The target is a DUF1878 domain-containing protein from Bacillales.

Target sequence: MKNINEEIEILRFHQRLLLNLIRNPEAKLDYLFVEKNFTKQEAEELLETCDILSKRYEIEKAEGYMNFRPLFNQFERKVNPKITIKECIDACLSQGLYVSFMKEMDRV

Starting nanobody (VHH) sequence, numbered sequentially like the target: EVQLLESGGGEVQPGGSLRLSCAASGFTVSSYNMSWYRQAPGKQREWVSVIDTGGTQDYAESVKGRFTISRDNAKNTLYLQMSSLRAEDTAVYYCARIDIGPDFFVFLSWGQGTLVTVKP

Modelled complex:
Amino acid sequence: MKNINEEIEILRFHQRLLLNLIRNPEAKLDYLFVEKNFTKQEAEELLETCDILSKRYEIEKAEGYMNFRPLFNQFERKVNPKITIKECIDACLSQGLYVSFMKEMDRV
Amino acid sequence: EVQLLESGGGEVQPGGSLRLSCAASGFTVSSYNMSWYRQAPGKQREWVSVIDTGGTQDYAESVKGRFTISRDNAKNTLYLQMSSLRAEDTAVYYCARIDIGPDFFVFLSWGQGTLVTVKP
């Protein structure tokens, strides 16, 4: 359970994101973090997971792998239930984040 | 200083084609994820296309198969080739460099835009 100090830190994180959205309303991923009540740690963990999986995808693709269901399952577990897979993919693609990986995840 | 200068807009008939250019200075285009956005009068700015540093491209559904994003590293220029243009493609088109700021912000550096008008 969150205590009052943890709730204040979440609100401070969201405040920073909202200030950015005033200047850059196209920051779709920042918007989703606020809308879906992500903590800073949850957002960091999601992005770290996306980075790791994107790099693994490039290695596996280069080695000739054709089945990326295991990567999709890891991605889906990290994203759900906070946001939908489609919301995450669309936000990342529109902002140029992890494009090659996200295109493959959108195909699975 | 980062600068983006769009050009190539104009009037075109439905079904016609245009190529937009975005001349970049202050950075190397191939080192950043680059994107096109557009804004029709009275509407929110919407994403059109992206090309990442590795050359992987993606498109909004409304333009897939009609628009192609590309870059010319020797000229440090981003392009948007538009074909089969429709009235709903009428908008100011913006080139953007995608940056990631501290605290998971995404910043876009924008050009001034170039107007595309599709008239019957």
């Amino acid at each position: 359970m969150k205590n009052i100090n943890e709730e204040i830190e979440i609100l401070r994180f969201h405040q920073r994101l909202l200030l950015n959205l005033i200047r850059n309303p196209e920051a779709k991923l920042d918007y989703l973090f606020v809308e879906k009540n992500f903590t800073k740690q949850e957002a960091e963990e999601l992005l770290e997971t996306c980075d790791i999986l994107s790099k693994r995808y490039e290695i596996e693709k280069a080695e000739g792998y054709m089945n990326f269901r295991p990567l999709f399952n890891q991605f889906e577990r990290k994203v759900n239930p906070k946001i939908t897979i489609k919301e995450c993919i669309d936000a990342c693609l529109s902002q140029g984040l992890y494009v090659s990986f996200m295109k493959e995840m959108d195909r699975v | 200083e980062v600068q983006l200068l769009e050009s190539g807009g104009g009037e075109v008939q439905p079904g016609g084609s245009l190529r937009l250019s975005c001349a970049a200075s202050g950075f190397t285009v191939s080192s950043y994820n680059m994107s096109w956005y557009r804004q029709a009068p009275g509407k929110q700015r919407e994403w059109v296309s992206v090309i990442d540093t590795g050359g992987t491209q993606d498109y909004a559904e409304s333009v897939k198969g009609r628009f192609t994003i590309s870059r010319d590293n020797a000229k440090n220029t981003l392009y948007l080739q538009m074909s089969s243009l429709r009235a709903e493609d009428t908008a100011v088109y913006y080139c953007a460099r995608i940056d990631i700021g501290p605290d998971f912000f995404v910043f876009l550096s924008w050009g001034q835009g170039t107007l595309v008008t599709v008239k019957p």

All structures and outcomes here came from structure prediction, and binding was never measured.

Trial 1 combined F105I, V106G and F107S in the nanobody's CDR3, and predicted binding was weaker than for the starting design, the first parent. The three original side chains had rested against target Arg16, Leu17, Asn20 and Gln95, whereas the variant could not be placed reliably. Loss of hydrophobic bulk was a plausible cause, though no single mutation could be blamed.

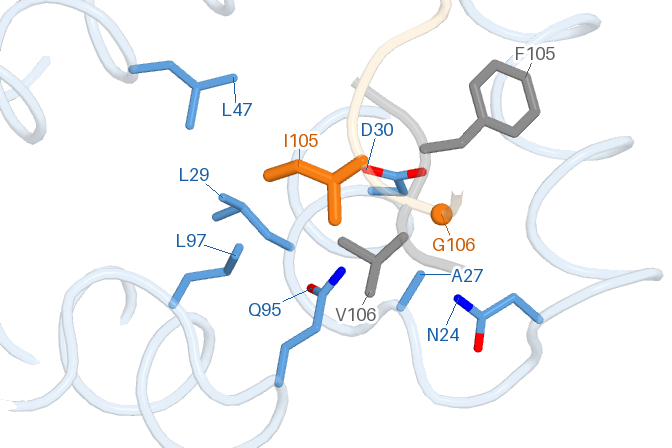
F105I and V106G near target Asn24, Gln95 and Leu97, with old side chains in gray, new ones in orange and target residues in blue. The close-ups each come from a single predicted structure, whose polar contacts are dashed; a bond that most other predictions lack is treated as absent in the text.

In trial 2, D58A in CDR2 came out ahead in the prediction and was carried forward. Binder Asp58 had touched target Leu93 and Lys103 without forming a salt bridge. Alanine kept only the Lys103 contact, and binder Tyr37 lost its hydrogen bond to the backbone of target Ser94. The benefit may have come from removing a poorly compensated charge beside a leucine.

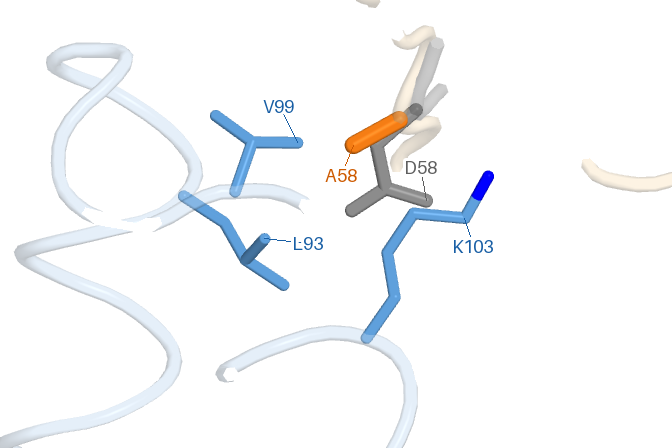
D58A with target Leu93, Val99 and Lys103.

Trial 3 made N33W in CDR1, and predicted affinity decreased sharply. In the parent, binder Asn33 lay against target Gly96 and hydrogen-bonded to the backbone there and at Gln95. The variant had no dependable binding mode, probably because a bulky indole could neither fit so near the main chain nor reproduce those bonds.

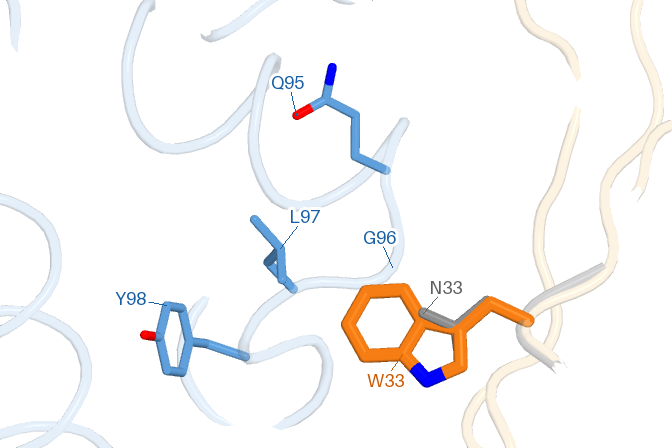
N33W overlaid on the parent's pose, beside target Gln95, Gly96 and Leu97.

The CDR3 mutation I98R, in trial 4, was predicted to impair binding severely. Binder Ile98 had packed against target Gln95, and with arginine the nanobody's placement became uncertain. A long, charged side chain was likely hard to accommodate there.

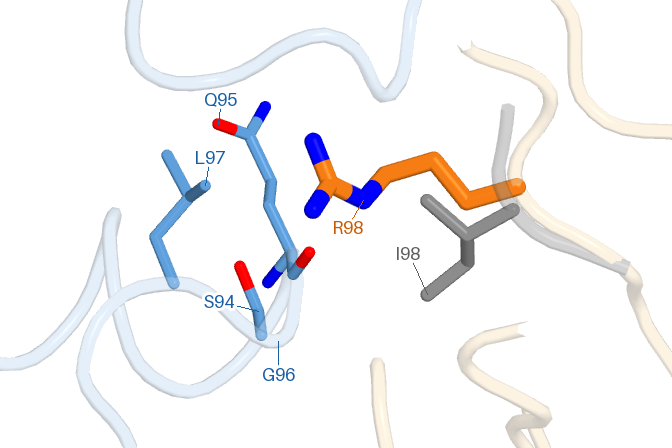
I98R superimposed on the parent's pose, with target Ser94 through Leu97.

With L108Q in CDR3, trial 5 gave stronger predicted binding and became the parent. Binder Leu108 had made a backbone hydrogen bond to target Asn24, while glutamine only grazed Asn24 and Glu26. Among several shifts elsewhere, binder Tyr37 regained its bond to target Ser94 and binder Val50 reached target Val99, but binder Val106 lost contact with target Asn20 and Gln95. These mixed changes did not clearly explain the gain.

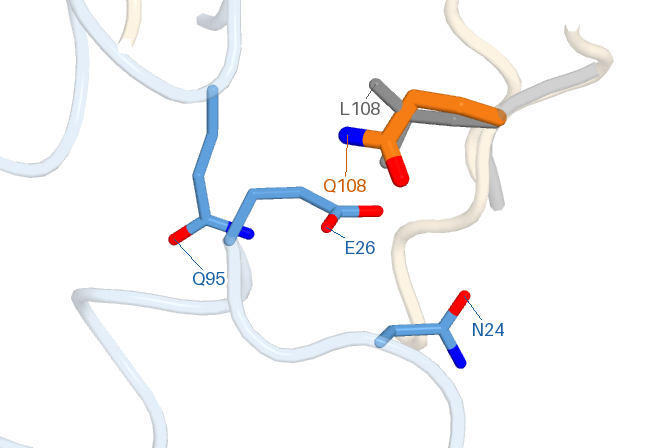
L108Q near target Asn24, Glu26 and Gln95, with the earlier binder laid onto the new pose.

Trial 6 joined N33L in CDR1 to T56S and Q57K in CDR2, and the variant came out far behind in the prediction. Binder Asn33 had bonded to the backbone of target Gly96, binder Thr56 had touched target Ser100, and the backbone of binder Gln57 had bonded to target Lys103. No trustworthy complex emerged. Leucine's inability to replace the asparagine bond may have mattered, but that mutation was not isolated.

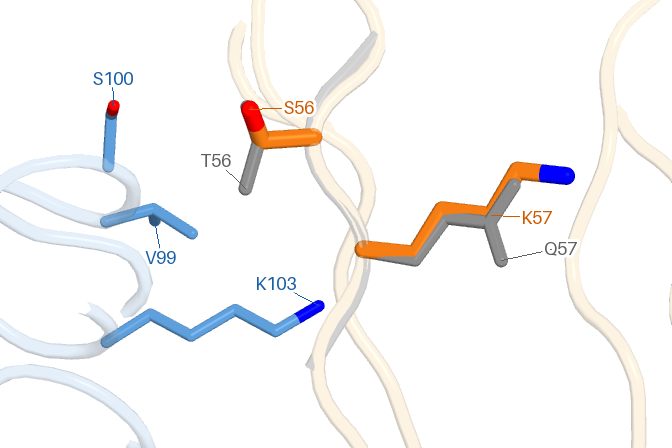
T56S and Q57K overlaid on the parent's pose, with target Val99, Ser100 and Lys103.

In trial 7, the CDR2 variant V50I was predicted to bind much more weakly. Valine had contacted target Gly96 and Val99; isoleucine retained only Val99, although binder Val106 recovered its contact with target Gln95. Glycine lets a partner approach closely, so even one extra carbon may have spoiled the fit.

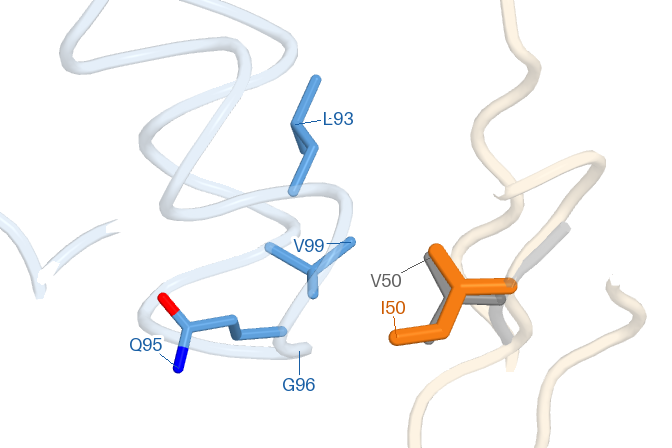
V50I among target Leu93, Gln95, Gly96 and Val99.

Trial 8, Q57T in CDR2, left predicted binding about the same and was not kept. Both residues hydrogen-bonded to target Lys103 through their own backbone, which would explain why the side chain mattered little.

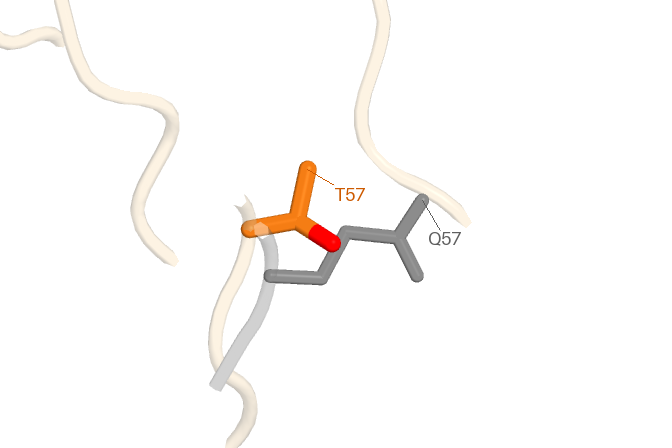
Q57T, with no target residue near enough to be drawn.

Trial 9 introduced I98N in CDR3, and predicted affinity decreased. Isoleucine had covered target Gln95 and Gly96, whereas asparagine touched only Gln95 and bonded to its backbone. Neither that bond nor renewed contacts from binder Vall06 to target Asn20 and Gln95 made up the difference. Taken with I98R, this suggested a preference for a moderately sized hydrophobic residue.

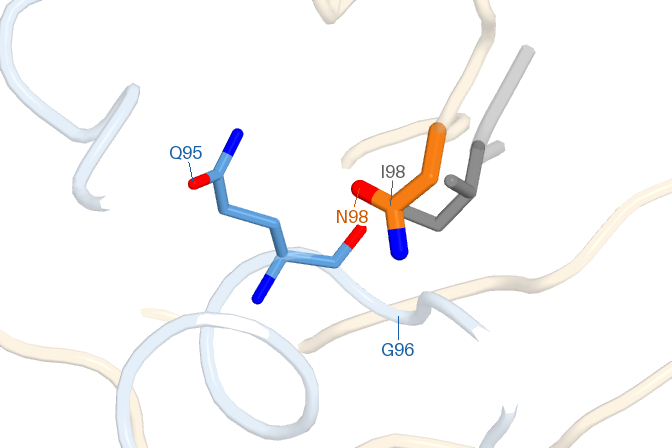
I98N beside target Gln95 and Gly96.

F105I alone, in trial 10, was predicted to impair binding. Both side chains at this CDR3 position met target Asn20, and binder Val106 gained a contact with target Gln95, so the contacts offered no clear explanation. A short, branched residue may have covered this target helix less well.

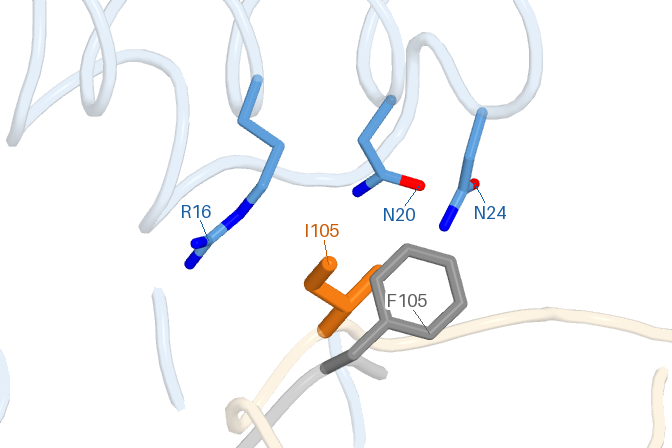
F105I with target Arg16, Asn20 and Asn24.

In trial 11, V106T in CDR3 left predicted affinity essentially unchanged, and the parent stood. Threonine preserved valine's packing on target Leu97 and added a hydrogen bond to target Gln95, plus one from its backbone to target Asn24. The new bonds may only have repaid the cost of taking polar groups out of water.

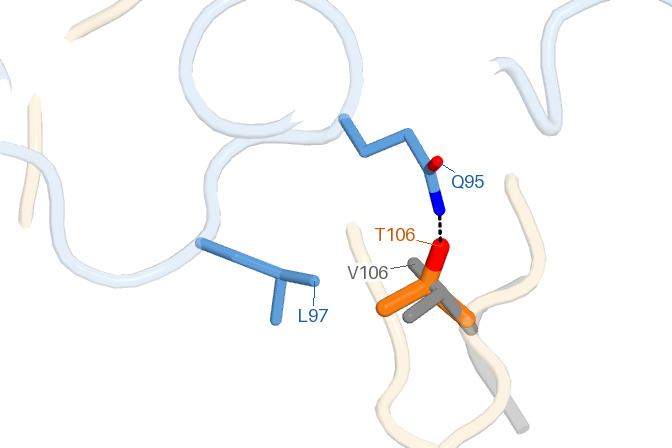
V106T next to target Gln95 and Leu97.

Trial 12 reversed a CDR2 charge with D52R, and predicted binding was far weaker. Binder Asp52 had rested on target Val99 and hydrogen-bonded to the backbone of target Ser100. The arginine variant settled into no convincing orientation. Its length, the loss of a hydrogen-bond acceptor or repulsion from target Lys103 could each have contributed.

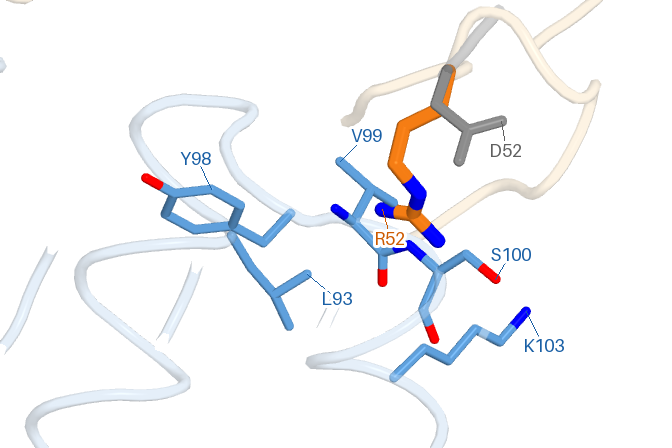
D52R laid onto the parent's pose, near target Val99, Ser100 and Lys103.

The CDR3 mutation F107I came out behind in the prediction in trial 13. Binder Phe107 had no consistent target contact in this parent, and isoleucine merely brushed target Asn24. Direct contacts did not account for the loss; the ring may have helped to shape the loop.

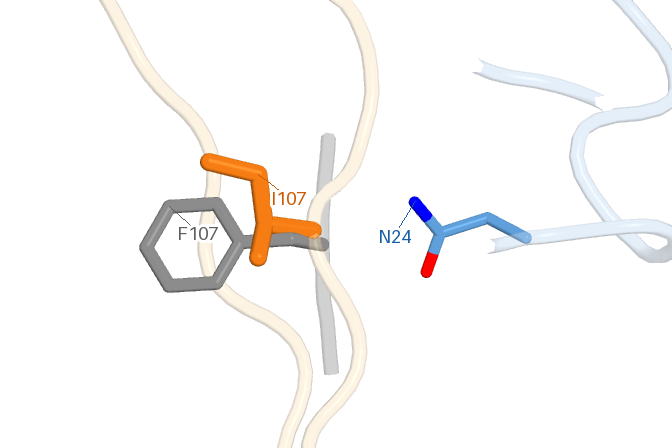
F107I beside target Asn24.

Trial 14 enlarged a CDR3 ring with F104W, which came out about level in the prediction and was not adopted. Tryptophan kept phenylalanine's contact with target Leu47 and also reached target Asp51. The site apparently had room for a larger aromatic but did not reward it.

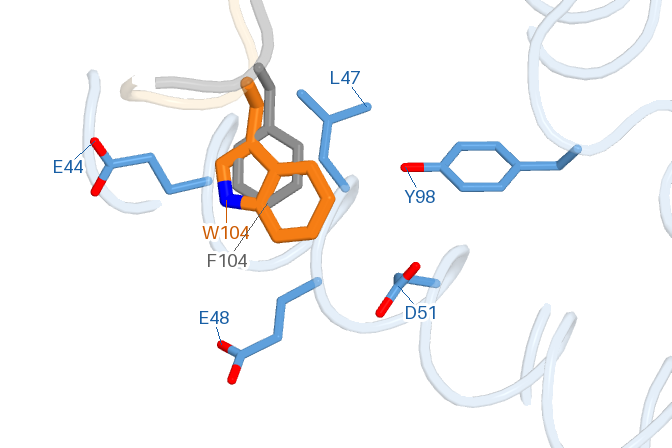
F104W with target Glu44, Leu47 and Asp51.

In trial 15, N33L in CDR1 accompanied D103Y and Q108H in CDR3, and predicted affinity decreased greatly. In the parent, binder Asn33 bonded to the backbone of target Gly96, and binder Gln108 skimmed target Asn24 and Glu26. Binder Asp103 formed a salt bridge with target Arg16 while lying near the like-charged Glu44. The variant could not be positioned with confidence. It shared N33L with trial 6, which cast suspicion on that mutation without separating it from the others.

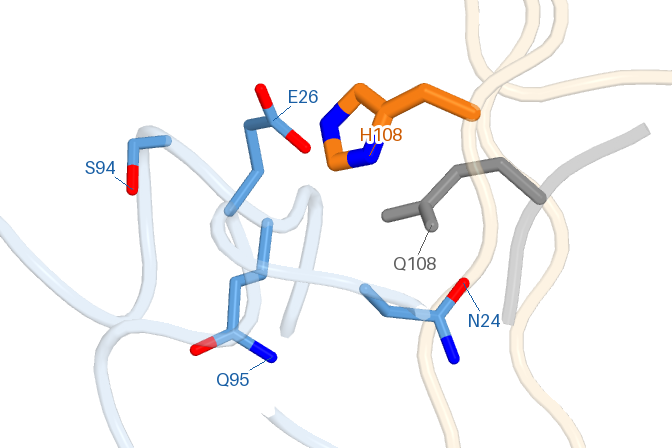
Q108H near target Asn24, Glu26, Ser94 and Gln95.

Trial 16 combined F105R, V106T and Q108F in CDR3; the variant was predicted to bind more tightly, and all three were kept. Binder Arg105 retained the contact with target Asn20 and extended to Arg16. Binder Thr106 exchanged valine's packing on target Leu97 for packing and a hydrogen bond with Gln95, and its backbone bonded to target Asn20. Where glutamine had hardly made contact, binder Phe108 lay across target Asn24, Glu26 and Ala27, with a backbone bond to Asn24. Binder Asp103 also no longer sat close to target Glu44. Since V106T alone had been neutral, the gain probably required at least one of the other mutations.

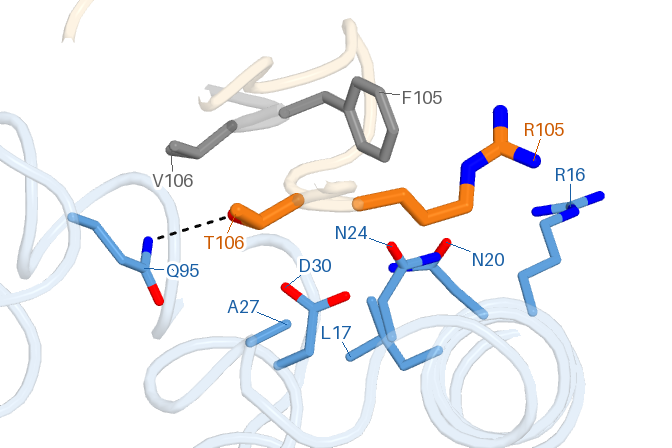
V106T and F105R with target Arg16, Asn20, Asn24 and Gln95.

This variant was the best overall. It carried D58A, F105R, V106T and L108F relative to the start, and its predicted binding was far stronger than the starting design's.

Final sequence: EVQLLESGGGEVQPGGSLRLSCAASGFTVSSYNMSWYRQAPGKQREWVSVIDTGGTQAYAESVKGRFTISRDNAKNTLYLQMSSLRAEDTAVYYCARIDIGPDFRTFFSWGQGTLVTVKP

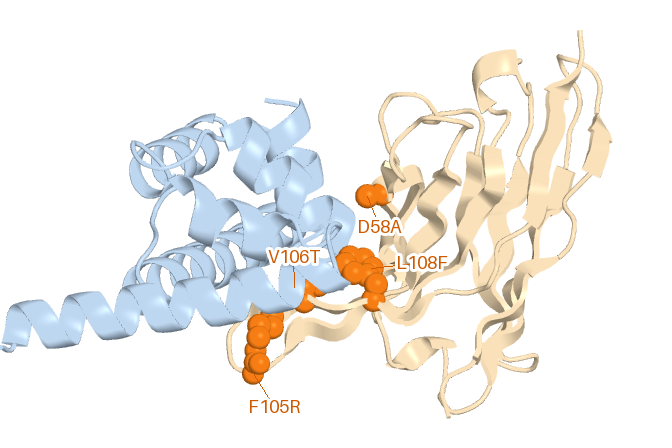
The whole final complex, with the target in pale blue, the binder in pale orange and side chains that differ from the start as orange spheres.

For this target, the predictions favored a close fit around its stretch from Leu93 to Lys103. On the binder, that meant a small hydrogen-bonding residue at 33, valine at 50, aspartate over arginine at 52, alanine over aspartate at 58 and hydrophobic isoleucine at 98, with Trp47 and Ile100 supplying further packing.

Binder CDR3 covered the neighboring target helices and the loop around target Asn24. Here the predictions favored phenylalanine at binder position 107, accepted either phenylalanine or tryptophan at 104, and preferred Arg105, Thr106 and Phe108 as a set. In the final model, binder Asp103 paired with target Lys40, and framework Tyr37, Arg45 and Trp110 met target Glu26, although none of these was tested alone.

The changes to avoid, by prediction, were added bulk at binder positions 33 and 50, arginine at 52 or 98, asparagine at 98, and isoleucine at 105 or 107.